Student: The target is calpastatin from Ruminococcus: MKGVVYTDKDIFINAQNDNANNYRSALSEIAAGRKRSCWIWYVFPILKEEELMVDFYSRYFAFESLDDAKAYAADSLLMERLAEITEAILVHDRPIAEIMGSAIDVDKLHACMTLFQAIAPENNCFERVLNKYYNGKPRRSTLKLIEQI

The starting binder is: SRLRRLRRPDDFRALRRERRRMLREVEELAGGGEDEEAEEFLRDLNEVAGRIPLNLRDFERIMEKFEEFVRRR

Folding the sequences together gives this model.
Amino acid sequence: MKGVVYTDKDIFINAQNDNANNYRSALSEIAAGRKRSCWIWYVFPILKEEELMVDFYSRYFAFESLDDAKAYAADSLLMERLAEITEAILVHDRPIAEIMGSAIDVDKLHACMTLFQAIAPENNCFERVLNKYYNGKPRRSTLKLIEQI
Amino acid sequence: SRLRRLRRPDDFRALRRERRRMLREVEELAGGGEDEEAEEFLRDLNEVAGRIPLNLRDFERIMEKFEEFVRRR
């Protein structure tokens, strides 16, 4: 294949395709009702929000700018995947902490849904997660970062 | 060297910024046309940057290849 163009967002595509904890296994875990392995950094990406930068990979995958997040949101494969796994969360009728497995991952999901509701509002699934699991409230610290950028 | 800076707590965040810089510079030096050496470099960089766990030695190798690519142009 000639003429392949690589951009910053390809680290997410590669992580989702080429790791043992790939996108399909992440989707399978969520569809079964519980996250069981480590993949949130590249499946539910977030802005660089310091309270959520709790490990090396959180810092590696975080968007440093809103423009980087918007470039991610412009990619059809990445957004089809994000919408698909977000819909898989919505299927369940149980506390989000039981689905995500930890308090930090609940907070990261909250940040991710807030970000993508703001930059990709044509996909209503992000707002529906906020309504179902976060009392209709976006994450305020994430909104603050969006407004400052 | 830039690789020395990659040993601190934020090392791999710096790698993502370095990857972005290398992508931009290689595309500029290749001129937008077909360049087999540039395509090989970009493929290697893309594979290293998306691998979990990240391998600093692989990044060091890529940075050396980048410097050679630039020097030849």
């Amino acid at each position: 294949m000639k003429g392949v163009v690589y951009t910053d967002k390809d680290i997410f595509i590669n992580a989702q395709n080429d790791n043992a904890n790939n996108y399909r296994s992440a989707l399978s875990e969520i569809a079964a009702g519980r996250k069981r392995s480590c993949w949130i950094w590249y499946v539910f990406p977030i802005l660089k929000e310091e309270e959520l930068m709790v490990d090396f990979y959180s810092r590696y995958f975080a968007f440093e700018s809103l423009d980087d997040a918007k470039a991610y949101a412009a990619d059809s494969l990445l957004m089809e995947r994000l919408a698909e796994i977000t819909e898989a969360i919505l299927v369940h009728d149980r506390p989000i902490a039981e689905i995500m497995g930890s308090a930090i991952d609940v907070d990261k999901l909250h940040a991710c849904m807030t970000l993508f509701q703001a930059i990709a509002p044509e996909n209503n699934c992000f707002e529906r997660v906020l309504n179902k699991y976060y009392n209709g409230k976006p994450r305020r610290s994430t909104l603050k970062l969006i407004e400052q950028i | 060297s830039r690789l020395r800076r990659l040993r601190r707590p934020d090392d791999f965040r710096a790698l993502r910024r370095e990857r972005r810089r290398m992508l931009r510079e290689v595309e500029e030096l290749a001129g937008g046309g077909e360049d087999e050496e540039a395509e090989e470099f970009l493929r290697d960089l893309n594979e290293v940057a998306g691998r979990i766990p990240l391998n600093l030695r692989d990044f060091e190798r890529i940075m050396e290849k980048f410097e050679e690519f630039v020097r030849r142009r």

All structures and binding effects here are computed, not measured.

The first mutant swaps I to S at position 52, a loop residue resting against the target's N19, Y42, Y57 and F61, with a backbone hydrogen bond to N19. Is that a predicted upgrade?

Tutor: No, a downgrade, and no reliable pose emerges. Serine is probably too small and polar for that aromatic patch. The starting design remains our baseline, the best so far.

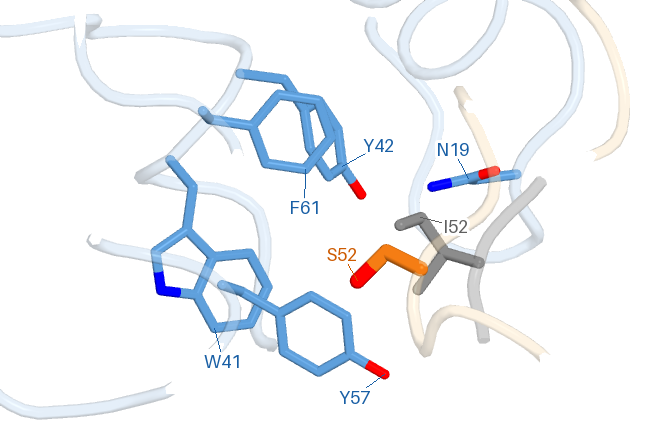
I to S at position 52, old side chain gray and new orange, with target N19, Y42, Y57 and F61 in blue. Throughout, dashed lines are the polar contacts of just the one model drawn; the description keeps to bonds found in a majority of the models.

Student: In helix 2, the binder's A49 hydrogen-bonds through its backbone to target Y60. How does predicted binding shift, if at all, with A to R at position 49?

Tutor: It shifts downward. The binder cannot be placed with confidence, so crowding by the long arginine is only a guess.

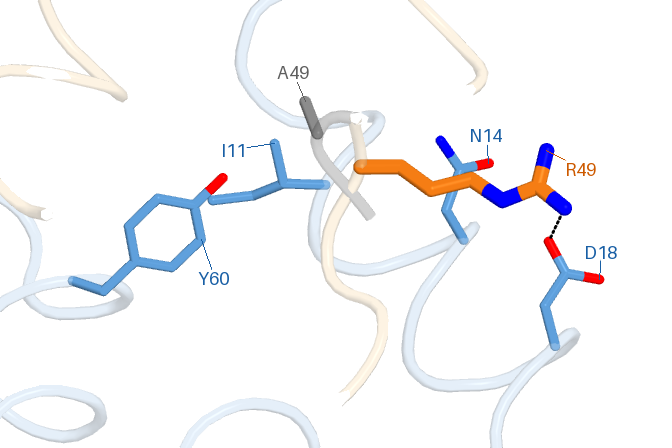
A to R at position 49, with target I11, N14, D18 and Y60.

Student: Early in helix 1, the binder's F12 lies against target F56 and Y60. Is modelled binding worse or better with F to P at position 12?

Tutor: Better, so this becomes the baseline. Proline keeps both partners and adds target R59, though the binder's R16 loses touch with the target's F12. Proline often suits a helix's first turn and may steady this one.

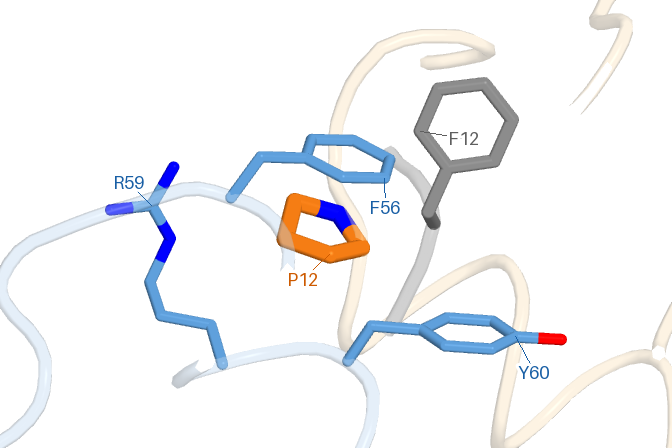
F to P at position 12, with target F56, R59 and Y60.

Student: True or false: P to Y at position 12, replacing that proline against target F56, R59 and Y60, changes predicted binding very little.

Tutor: False; it deteriorates sharply. Like phenylalanine, tyrosine touches F56 and Y60 but misses R59, suggesting that a large aromatic ring fits less well.

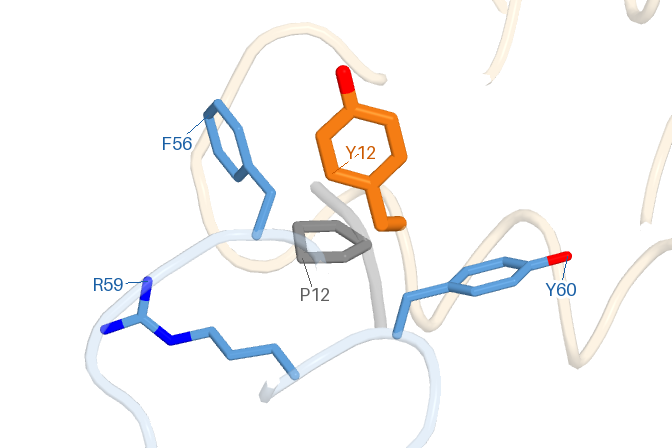
P to Y at position 12, with target F56, R59 and Y60.

Student: The binder's loop residue P53 only grazes target Y57. P to L at position 53 would impair recognition. True?

Tutor: True, it is predicted to suffer greatly. Leucine also just grazes Y57, and the binder's I52 even gains contacts with target Y42 and Y57. The contacts don't explain the loss; perhaps proline holds the loop in shape.

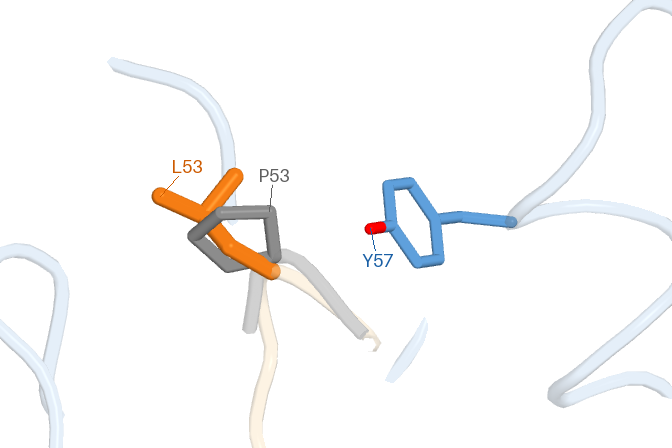
P to L at position 53, with target Y57.

Student: In helix 1, the binder's R19 leans on target I11 and hydrogen-bonds to the backbone of T7. Is R to Q at position 19 a predicted upgrade?

Tutor: No, a downgrade. Glutamine instead touches and hydrogen-bonds to target Y60, whose bond to the binder's backbone moves from A49 to G50. Leaving I11 and T7 may cost more than the new contacts repay.

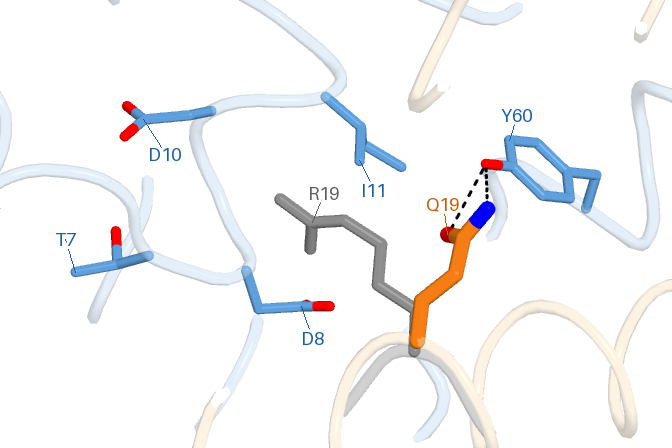
R to Q at position 19, with target T7, I11 and Y60.

Student: In this baseline, the binder's I52 touches target N19, Y57 and F61. How does computed binding shift, if at all, with I to S at position 52 now?

Tutor: Downward again. Serine keeps the backbone bond to N19 and touches target Y42, but gives up Y57 and F61, which points to a need for hydrophobic bulk.

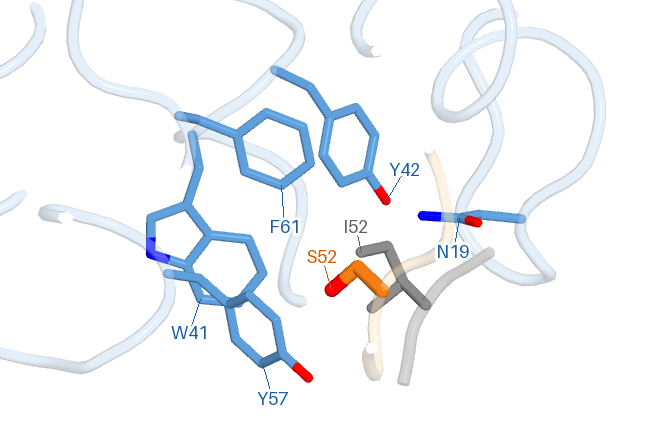
I to S at position 52, with target N19, Y42, Y57 and F61.

Student: The binder's P12 still rests against target F56, R59 and Y60. Is predicted binding worse or better with P to V at position 12?

Tutor: Worse, so proline stays. Valine keeps all three partners, and the binder's L15 also reaches target Y60, so the contacts don't account for the drop. Proline's rigid backbone may be what counts.

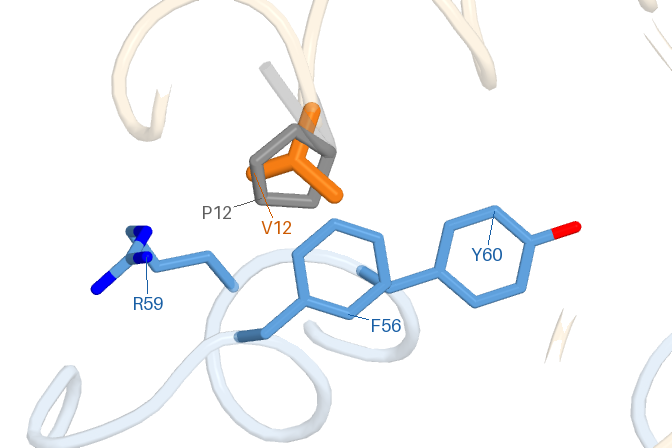
P to V at position 12, with target F56, R59 and Y60.

Student: The binder's R2 sits in a loop with no lasting target contact. True or false: R to K at position 2 changes predicted binding very little.

Tutor: True, and the baseline keeps arginine. Lysine preserves the charge and finds no partner either.

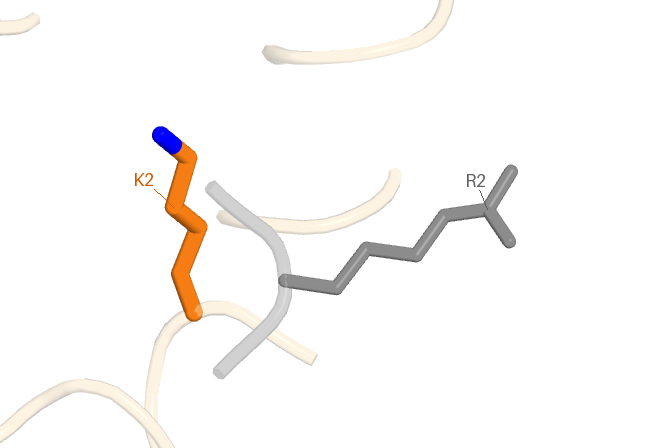
R to K at position 2, with the old binder overlaid on the new pose and no target residue near enough to draw.

Student: In helix 2, the binder's G50 just brushes target N14, A15 and N19. G to S at position 50 would impair recognition. True?

Tutor: Not true; modelled recognition improves, giving a new baseline. Serine nestles against target I11, N14 and A15, and its backbone hydrogen-bonds to N19. It seems to fill a small gap, outweighing a lost backbone bond from the binder's N46 to N14.

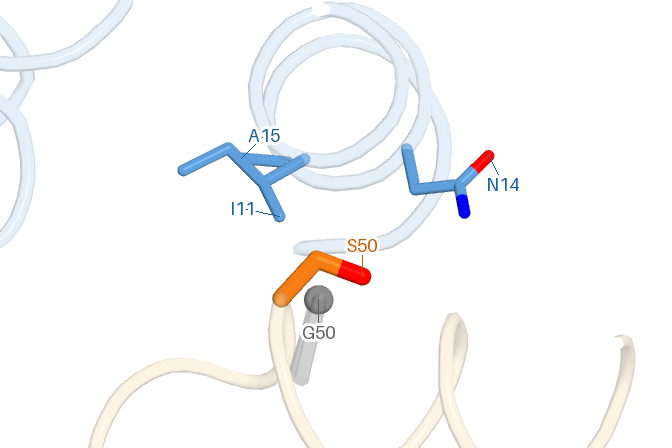
G to S at position 50, with target I11, N14 and A15.

Student: In helix 1, the binder's R16 forms a salt bridge with target D8, lies along I11 and Y60, and hydrogen-bonds to the backbone of Y60, F61 and A62. Is R to E at position 16 a predicted upgrade?

Tutor: No, a large downgrade, with no dependable pose. Glutamate likely repels D8, and it cannot donate hydrogen bonds to backbone carbonyls.

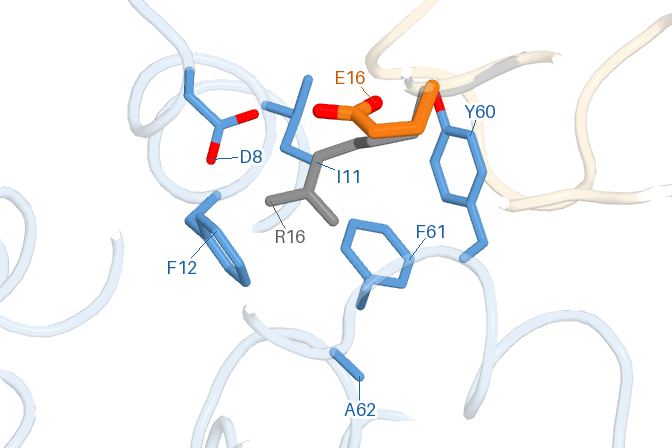
R to E at position 16, overlaid on the earlier pose, with target D8, I11, Y60, F61 and A62.

Student: The binder's R13, also in helix 1, touches target R59. How does expected binding shift, if at all, with R to P at position 13?

Tutor: It shifts steeply downward, and the binder's placement becomes uncertain. A second proline, one step deeper into the helix, may distort it.

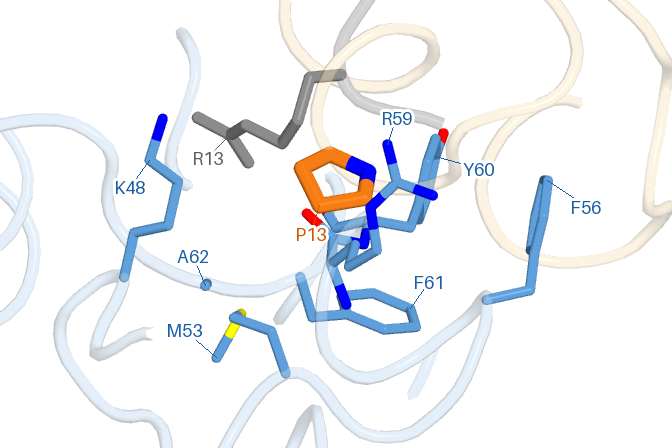
R to P at position 13, overlaid on the earlier pose, with target K48, F56, R59 and Y60.

Student: Further along that helix, L23 sits against target Y6 and T7. Is predicted binding worse or better with L to R at position 23?

Tutor: Worse. Arginine only skims target T7 and D10, and the binder's E27 loses its hydrogen bond to the Y6 backbone. A new salt bridge from the binder's R19 to target D8 apparently cannot replace leucine's hydrophobic fit.

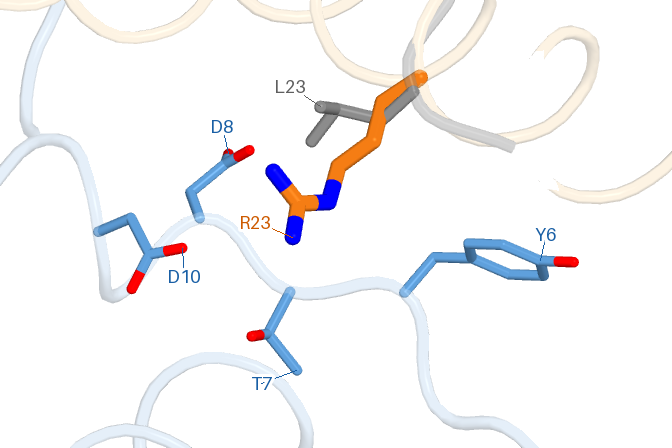
L to R at position 23, with target Y6, T7, D8 and D10.

Student: The binder's loop residue R51 hardly reaches target N19. True or false: R to H at position 51 changes computed binding very little.

Tutor: True, so the baseline stands. Histidine's contact is just as faint, which probably explains it, although the binder's R16 loses its bond to target A62.

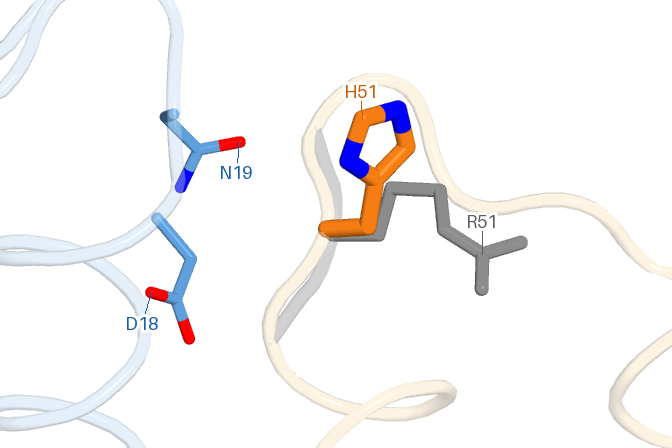
R to H at position 51, with target D18 and N19.

Student: The binder's R19 still meets target I11 and the T7 backbone. R to Y at position 19 would impair recognition. True?

Tutor: Not true; predicted recognition improves, and the swap joins the baseline. Tyrosine rests on I11 and hydrogen-bonds to its backbone. The binder's L15, E27 and A49 gain contacts with target Y60, V5 and I11 respectively, while its R16 loses target A62 and its N46 loses target Y6. Since glutamine left I11 and fared worse, covering I11 may be what matters.

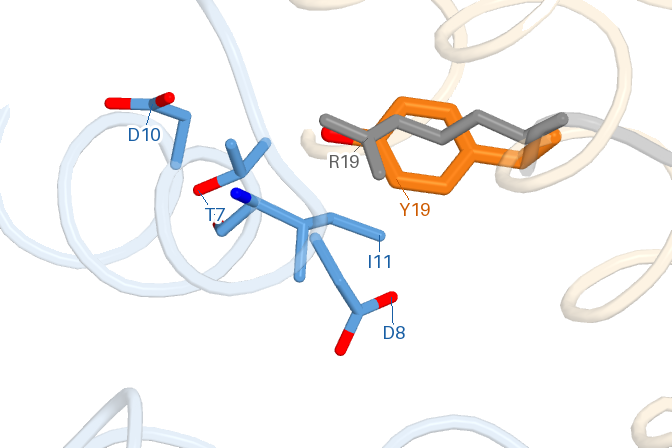
R to Y at position 19, with target T7, D8, D10 and I11.

Student: The binder's loop residue E34 has no regular partner on the target. Is E to P at position 34 a predicted upgrade?

Tutor: No, more of a sidegrade, and the swap is not kept. Proline touches target M1, but that contact at the chain's end seems to add little.

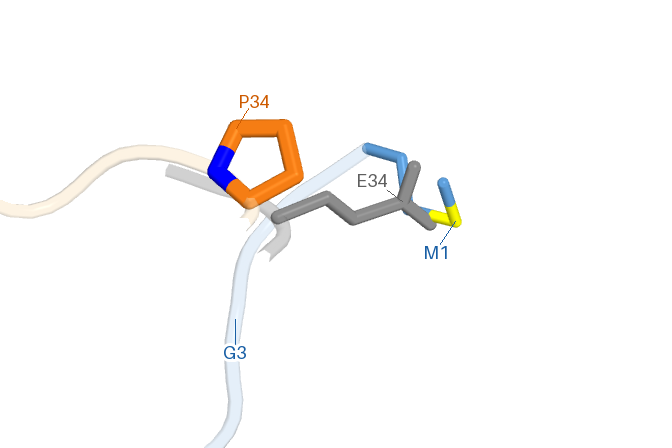
E to P at position 34, with target M1 and G3.

Student: Which design comes out best?

Tutor: The one combining F to P at position 12, G to S at position 50 and R to Y at position 19. It has a confidently modelled interface and is predicted to bind far better than the start: SRLRRLRRPDDPRALRREYRRMLREVEELAGGGEDEEAEEFLRDLNEVASRIPLNLRDFERIMEKFEEFVRRR

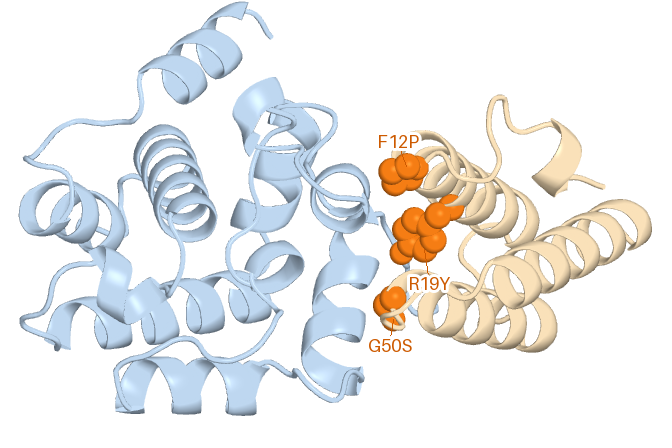
The final complex, target pale blue and binder pale orange, with side chains that differ from the start as orange spheres.

Student: So what does this target want from a binder?

Tutor: On helix 1, the predictions favor proline at 12 against target F56, R59 and Y60, arginine at 16 for target D8 and the backbone around Y60, tyrosine at 19 over target I11, and leucine at 23 against target Y6 and T7. The binder's R17 and R20 add salt bridges to acidic target residues, though no mutant tests them.

Further along, the predictions favor small side chains, alanine at 49 and serine at 50, then hydrophobic isoleucine at 52 against target Y57 and F61, and proline at 53. They disfavor aromatics or valine at 12, proline at 13, charge reversal at 16, glutamine at 19, arginine at 23 or 49, serine at 52 and leucine at 53.